Student: What surface of the target does this nanobody cover?

Tutor: A mostly helical patch, with a little adjoining strand, on an N-acetyltransferase from Nocardia. It mixes charged and nonpolar side chains. Every structure and binding effect we discuss is computed, not measured.

Student: The target sequence is: MREVISAPDWNRDPGNTTTAMVVTVTDHVAALPHRWWGRALVWNPEMRGPATTFRWDLLSGIADAADADRIAEALFSVVRDEAALYFVPEASLLTANLLLAAVRGGRTLTDVLDWIHTGDLREPYRLLDMSGEDGPTADLDTFREAPAGEQAAIWAVARQAMLPLDYGPILAALGAHAGAGSTIEQLPVLGAGALAAHREIFVVEVPGTRSAGVAAALRAELLLAAHEAGLSTHVVNIGTERRSA

The starting nanobody is: QVQLQESGGGLVQPGGSLRLSCAASGFAFEIAGMSWVRQAPGEGREWVSYINVATGLTYYADSVKGRFTIARDNVKNTLYLLMDSLKSDDTAVYYCARNREPGPRSLTVDAIDVWGQGTQVTVSS

The two are predicted to dock like this:
């Protein structure tokens, strides 16, 4: 197993500290910059490095509240500020319930982002209630009973994590945006199980980018799907400088 | 066959530091939610800290925030708790624990499905 990989040159970062995470679903370690470009499926919607070759339907991984919880928590992995971290559990729970509402109501990630942007709980509450999701509706009731300052802080953290995803290339790469004219929108939409069966998947996860949280979520879902399929996985850190550990 | 084995407990003076380790086996550590839980003498179990192993996201109970650090090493399948600025109130048996599911509902003892045997930490002047 090798942690030492040539740094990708995503348009030369002046700080020269860019790091990318790569997942390979295989029985052995692969140091794959050149293979990455050739045969692997690539998720890289922000166009730093190799082009994206598939779209991932983020909502397709959600069958129940536990799945929504898991995916939401991974999305919030980008939150690092100490003050914001205090509210992440509540913001993540709020977002998990909105994602579940979208799944239950046949809605899209764009609808979830709109709810977060506006602070609108009426529609997601209705969808969860109509679907018999008693736990999630009780969670939303508890949130609405909190002091207004606390509600505002929780929304601010949710917006910090989620609104950067309201960006066409990312939405298209998540299968949430069906607009025409984008090369990403013409790519196949694949679930984590189908991706794990392909065995060579590059998920480009660069800290500080708009897509970092979703890339982390896709990596976690791919690892879970590979594990459920009895496949070995390897995660390789590729950066612009040599990393130990 | 799932196992969690803690080590690193001991006696330490107030203001001191200690590092707990937990060796994990028999499950996919790399995708797990993992916690530390403690139980003071005569008390119920208190959730202390949580990490999503896949993403590195961490949470802490208010009583330990700023003093304790949870960490993991995916190569060694090992969970850590670094405890600084220890107080007598931190005296407890510390349990390594696996959460049933990762996620925002995991910050409670009720979310734990696998427990280690515990390691004693005693903070005494």
């Amino acid at each position: 197993m090798r942690e030492v990989i040539s740094a990708p040159d995503w348009n030369r970062d002046p700080g020269n500290t860019t790091t990318a995470m790569v997942v390979t679903v295989t029985d052995h370690v692969a140091a794959l910059p050149h293979r990455w470009w050739g045969r692997a499926l690539v998720w890289n919607p922000e166009m730093r490095g190799p082009a994206t070759t598939f779209r991932w339907d983020l909502l397709s991984g959600i069958a129940d509240a536990a799945d929504a919880d898991r995916i939401a928590e991974a999305l919030f992995s980008v939150v690092r500020d100490e003050a914001a971290l205090y509210f992440v559990p509540e913001a993540s729970l709020l977002t998990a319930n909105l994602l579940l509402a979208a799944v239950r109501g046949g809605r899209t990630l764009t609808d979830v982002l709109d709810w977060i942007h506006t602070g609108d709980l009426r529609e997601p509450y209705r969808l969860l209630d109509m679907s018999g999701e008693d736990g999630p509706t009780a969670d939303l009731d508890t949130f609405r009973e909190a002091p207004a300052g606390e509600q505002a802080a929780i929304w601010a953290v949710a917006r910090q994590a989620m609104l950067p995803l309201d960006y066409g290339p990312i939405l298209a790469a998540l299968g949430a945006h069906a607009g025409a004219g984008s090369t990403i929108e013409q790519l196949p939409v694949l679930g984590a199980g189908a991706l794990a069966a392909h065995r060579e998947i590059f998920v480009v996860e660069v800290p500080g980018t708009r897509s970092a949280g979703v890339a982390a979520a896709l990596r976690a879902e791919l690892l879970l799907a590979a594990h459920e399929a009895g496949l070995s996985t390897h995660v390789v850190n590729i950066g612009t400088e040599r990393r130990s550990a | 066959q799932v196992q969690l084995q803690e080590s690193g407990g001991g006696l330490v003076q107030p203001g001191g530091s200690l590092r707990l380790s937990c060796a994990a086996s028999g499950f996919a550590f790399e995708i797990a939610g993992m916690s530390w839980v403690r139980q003071a003498p005569g008390e119920g179990r208190e959730w202390v800290s949580y990490i999503n192993v896949a993403t590195g996201l961490t949470y802490y109970a208010d009583s330990v925030k700023g003093r304790f650090t949870i960490a993991r090493d995916n190569v060694k399948n090992t969970l850590y708790l670094l405890m600084d600025s220890l107080k007598s109130d931190d005296t407890a048996v510390y349990y390594c624990a696996r959460n049933r599911e990762p996620g925002p509902r995991s910050l409670t003892v009720d979310a734990i499905d696998v427990w280690g045997q515990g390691t004693q930490v005693t903070v005494s002047s």

How do they meet?

Tutor: We number sequentially along each chain, without an antibody scheme. The binder's CDR1 loop lies against target L223, L224 and H227. CDR2 covers the area around target E73 and S77, while CDR3 reaches across target D69, R70, P89 and L93. Each candidate makes one swap in the reference, the best design so far.

Student: Is the Y50N candidate predicted to bind more strongly than the reference?

Tutor: No, far more weakly. Binder Y50, in CDR2, rests against target E73 and hydrogen-bonds to it. With asparagine, the nanobody has no reliable placement. Asparagine can donate hydrogen bonds too, but probably lacks the reach.

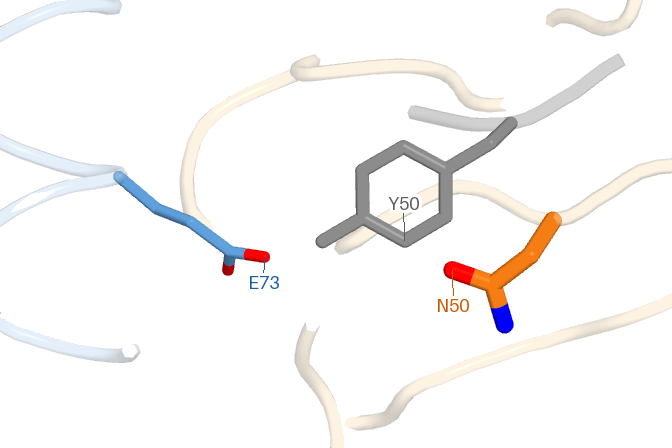
Y50N beside target E73, with the old side chain gray, the new one orange and target residues blue. In every panel, a dashed line is a polar contact in that particular model; only those that persist from model to model count as bonds in the text.

Student: Tell me whether P104S leaves binding better or worse.

Tutor: Much worse, by prediction. Binder P104, in CDR3, nestles against target D69, S92 and L93, and the serine candidate finds no convincing fit. Proline offers a nonpolar ring and restrains the backbone, so serine may cost both packing and loop shape.

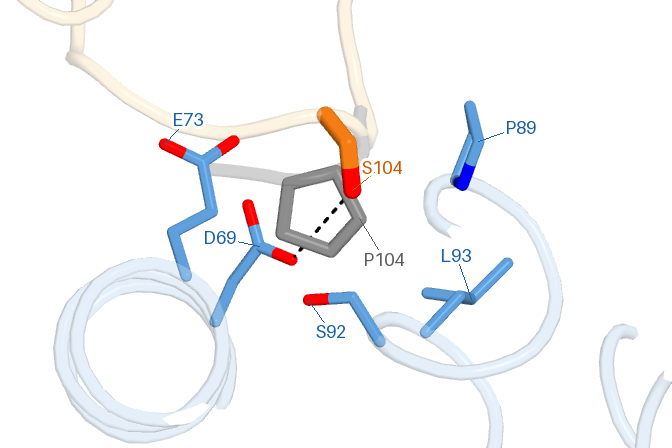
P104S with target D69, E73, P89, S92 and L93.

Student: Does L57M improve binding, or is it a liability?

Tutor: It's a large predicted liability. Binder L57, in CDR2, leans on target E73. Methionine is also hydrophobic, yet the binding arrangement becomes uncertain. Perhaps the site suits branched leucine better than a longer, more flexible chain.

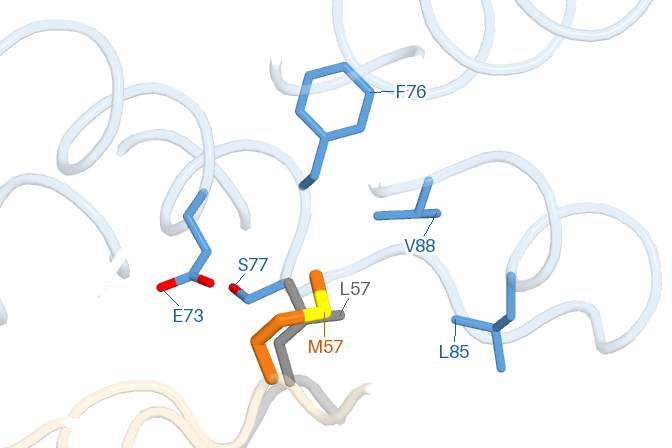
L57M with target E73, F76, S77, L85 and V88.

Student: Does binding get worse or better with Y59R?

Tutor: Worse, the prediction says. Binder Y59, in CDR2, lies against target V88 and P89. The arginine candidate's contacts can't be trusted, but those nonpolar neighbors plausibly prefer an aromatic ring to a charge.

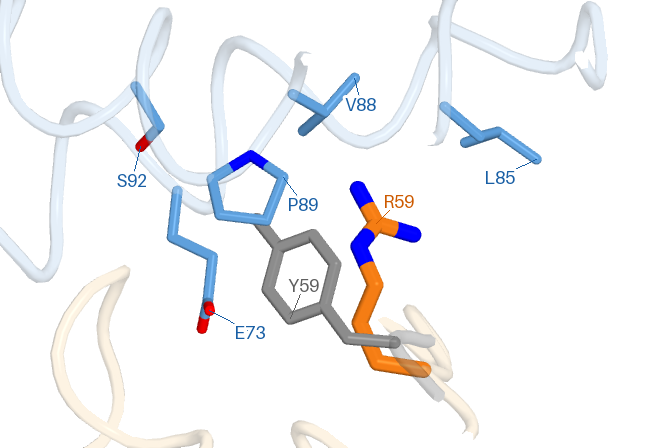
Y59R with target E73, L85, V88, P89 and S92.

Student: Suppose P102T is introduced. What happens to binding?

Tutor: Predicted binding increases, and this candidate becomes the reference. Binder P102, in CDR3, presses on target R70, whereas threonine only grazes D69, R70 and E73. Meanwhile binder P104 gains contact with target P89. Releasing proline's backbone constraint may let the loop settle better.

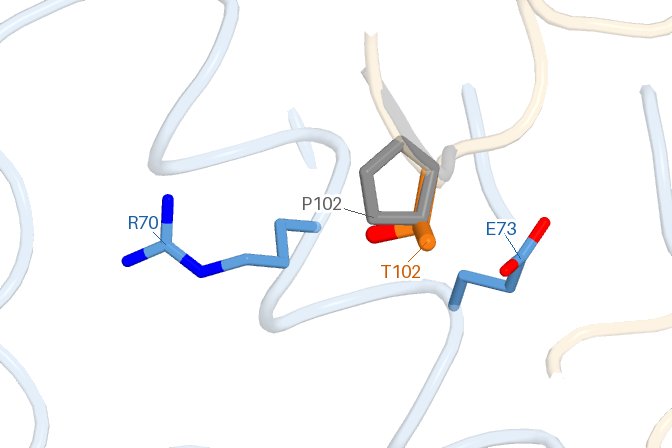
P102T with target R70 and E73.

Student: Is the G33Y candidate a stronger binder than this reference?

Tutor: No, it's computed to be weaker. Binder G33, in CDR1, has no consistent target contact, and tyrosine merely brushes target R70 and E73. Binder T102 gains a hydrogen bond to E73, but binder E101 loses contact with target A66. The added bulk may nudge CDR3 at a cost the new bond doesn't repay.

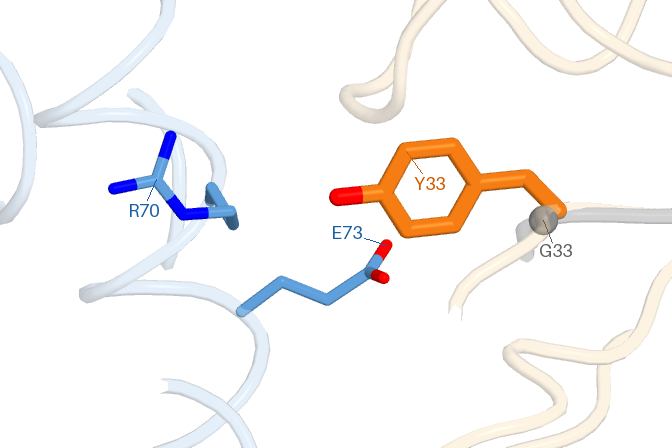
G33Y with target R70 and E73.

Student: Tell me whether L107D leaves the nanobody binding better or worse.

Tutor: Better, as modelled, so it joins P102T in the reference. Binder L107, in CDR3, sits against target P89, which aspartate hardly reaches. Binder E101 loses its contact with target A66, while binder Y59 gains a hydrogen bond to target E73. The benefit may therefore be indirect, since aspartate's own contacts don't explain it.

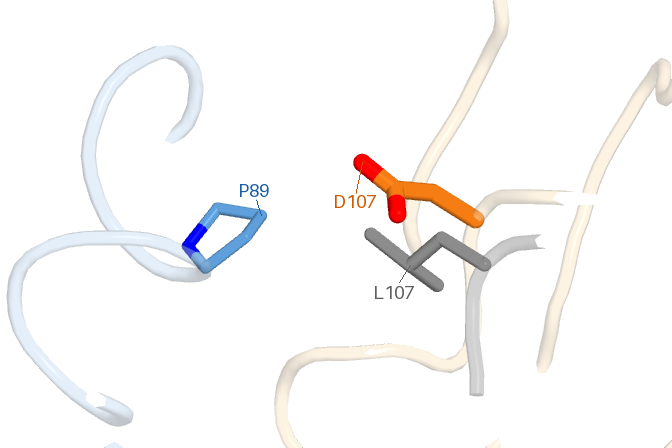
L107D with target P89.

Student: In this reference, is P104S an improvement or a liability?

Tutor: A severe liability in the prediction, again. Binder P104 now touches target P89 as well as D69, S92 and L93, and serine leaves no dependable complex. The swaps carried forward apparently don't make the ring dispensable.

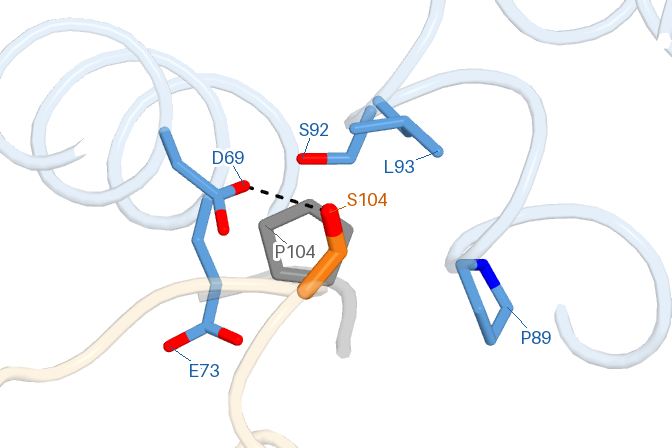
P104S with target D69, E73, P89, S92 and L93.

Student: And does binding here get worse or better with Y50N?

Tutor: It's expected to get much worse. The swap removes the ring and hydroxyl that meet target E73, and the nanobody's placement becomes doubtful. Binder Y59's added bond to that glutamate seems to be no substitute.

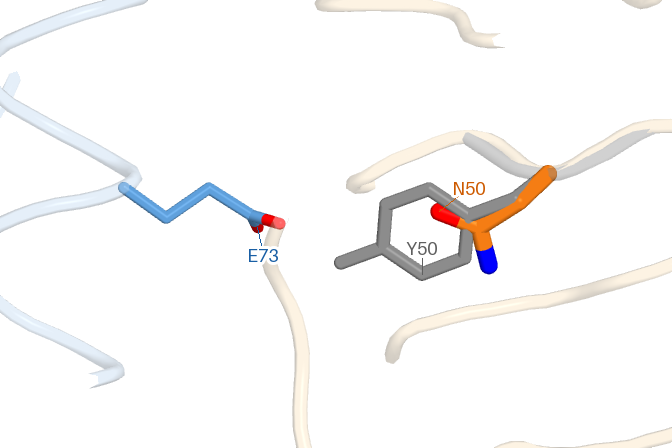
Y50N laid onto the reference's pose, with target E73.

Student: What happens to binding if T102P goes in?

Tutor: Predicted binding decreases sharply. Proline restores the packing against target R70 in place of threonine's light touches on D69, R70 and E73. Closer contact at one residue needn't help the whole interface, and this reversal suggests that threonine remains valuable alongside binder D107.

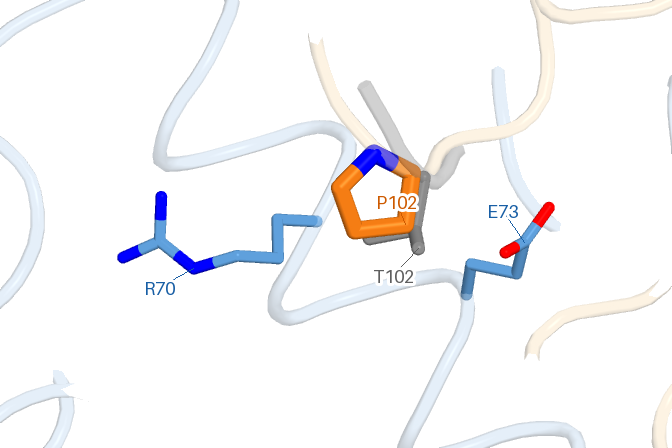
T102P with target R70 and E73.

Student: Is the G103S candidate stronger than the reference?

Tutor: No, far weaker by computation. Binder G103, in CDR3, hydrogen-bonds to target E73 through its backbone. Serine has the same backbone groups, yet gives no credible bound arrangement. Its side chain may crowd the site, or the turn may need angles that glycine adopts more easily.

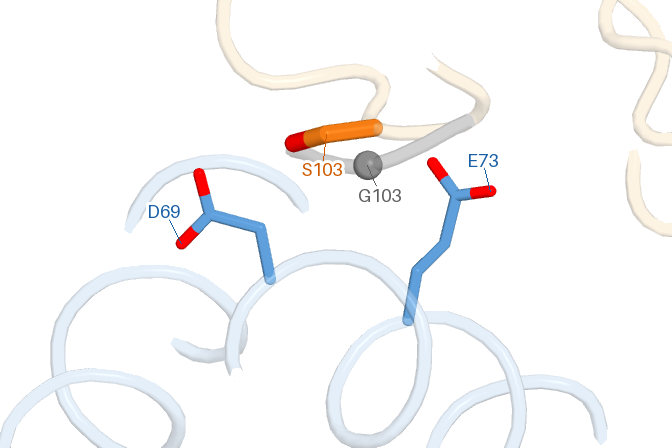
G103S laid onto the reference's pose, with target D69 and E73.

Student: Tell me whether Y50V leaves binding better or worse.

Tutor: Far worse, in the prediction. Valine's short side chain can't reproduce tyrosine's hydrogen bond to target E73, and no clear binding mode emerges. With both a small polar and a small nonpolar replacement faring poorly, this position probably needs reach and a donor together.

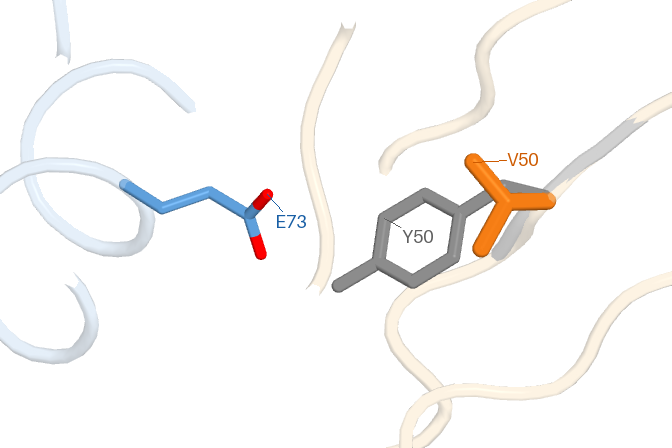
Y50V laid onto the reference's pose, with target E73.

Student: Does T102L improve binding, or is it a liability?

Tutor: It's a predicted liability. Leucine settles against target R70, where threonine only skims the surface. Leucine lacks proline's backbone constraint, so rigidity is unlikely to be the whole story here. Small size or polarity may matter too.

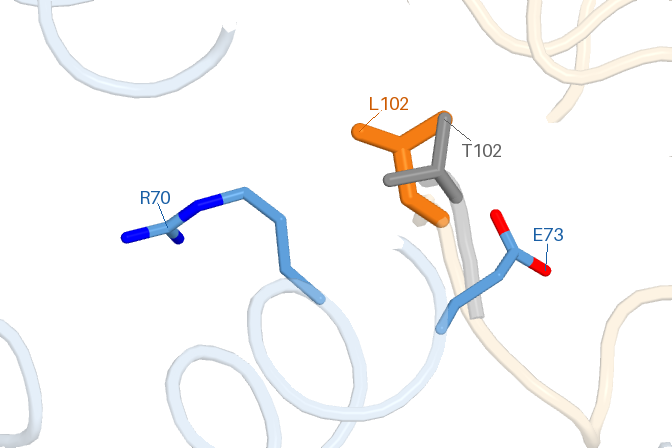
T102L with target R70 and E73.

Student: Can you tell me whether binding gets worse or better with T55R?

Tutor: Much worse, as modelled. Binder T55, in CDR2, fits against target A74 and S77, and the arginine candidate can't be placed with confidence. A long, charged side chain probably has too little room there.

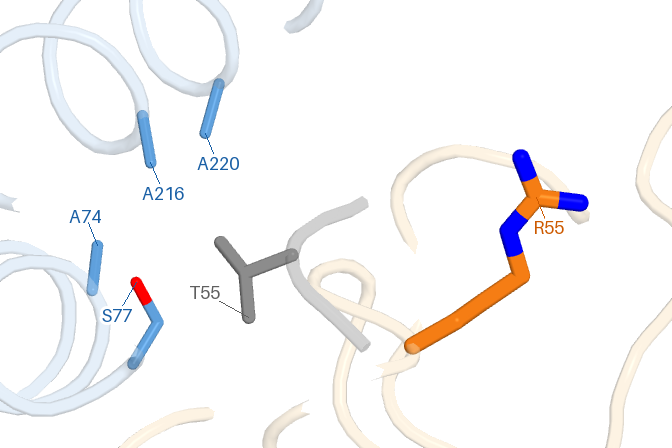
T55R laid onto the reference's pose, with target A74, S77, A216 and A220.

Student: Say T102I is introduced. What happens to binding?

Tutor: Computed binding decreases. Isoleucine trades threonine's glancing contacts for packing against target R70, and binder G103 loses its backbone hydrogen bond to target E73. Isoleucine branches near the backbone as threonine does, so branching alone seems insufficient. Its larger nonpolar group may displace the turn.

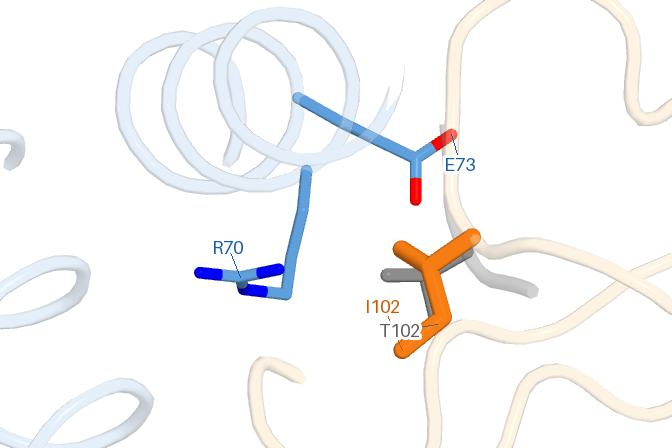
T102I with target R70 and E73.

Student: Is the T102E candidate a stronger binder than the reference?

Tutor: No, it's predicted to be much weaker, with no trustworthy placement. Glutamate might look like a partner for target R70, but binder T102 also lies near target D69 and E73. Those acids could repel another negative charge.

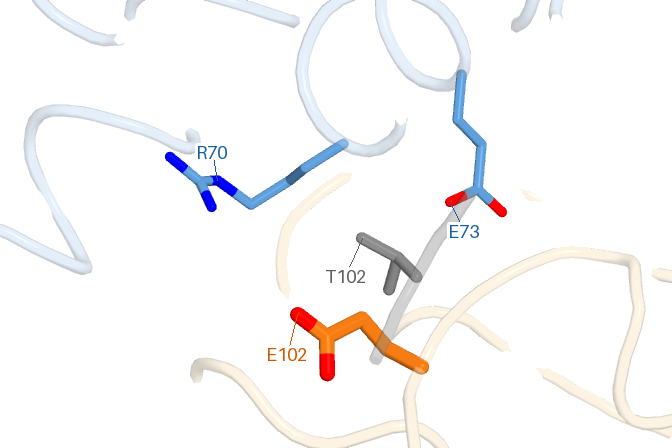
T102E with target R70 and E73.

Student: Tell me whether T55V leaves binding better or worse.

Tutor: Better, by prediction, and it enters the reference. Valine keeps threonine's contacts with target A74 and S77 and adds A216. It has nearly the same shape, with a methyl replacing the hydroxyl, which plausibly suits a snug, alanine-lined site that can't accommodate arginine.

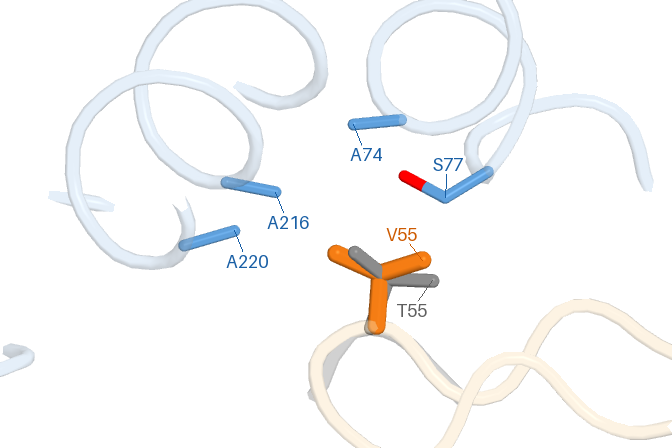
T55V with target A74, S77, A216 and A220.

Student: Which design comes out best overall?

Tutor: The one carrying T55V, P102T and L107D. Its modelled interface is confident, and it's predicted to bind far better than the start. Its sequence is: QVQLQESGGGLVQPGGSLRLSCAASGFAFEIAGMSWVRQAPGEGREWVSYINVAVGLTYYADSVKGRFTIARDNVKNTLYLLMDSLKSDDTAVYYCARNRETGPRSDTVDAIDVWGQGTQVTVSS

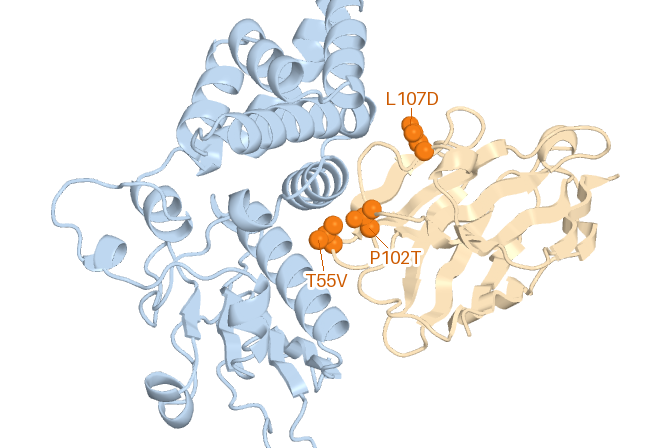
The whole final complex, with the target pale blue, the binder pale orange and the side chains from T55V, P102T and L107D as orange spheres.

Student: So what does this target want from a binder?

Tutor: The predictions favor surrounding target E73 with hydrogen bonds, from binder Y50, N52 and Y59 and the backbone of G103. Beside them, binder L57 meets target E73, S77 and V88, while binder P104 fits against target D69, P89, S92 and L93.

Farther out, binder R105 forms salt bridges with target D69 and D139, and the backbone of binder A54 bonds to target R219. Binder A28, E30 and I31 cover the patch around target L223 and H227. No swap tests these positions or N52, so their importance is inferred from contacts alone.

Student: Which side chains are favored, and what should a designer avoid?

Tutor: In the binder, the predictions favor tyrosines at 50 and 59, leucine at 57, glycine at 103 and proline at 104. Around that core they prefer compact, nonpolar valine at 55, small, polar threonine at 102, and aspartate over leucine at 107. They argue against shortening Y50, altering the G103–P104 turn, or placing tyrosine at 33, methionine at 57 or arginine at 55 or 59. At 102 they disfavor proline, larger hydrophobic groups and negative charge: a light touch that leaves its neighbors well seated appears to suit this target best.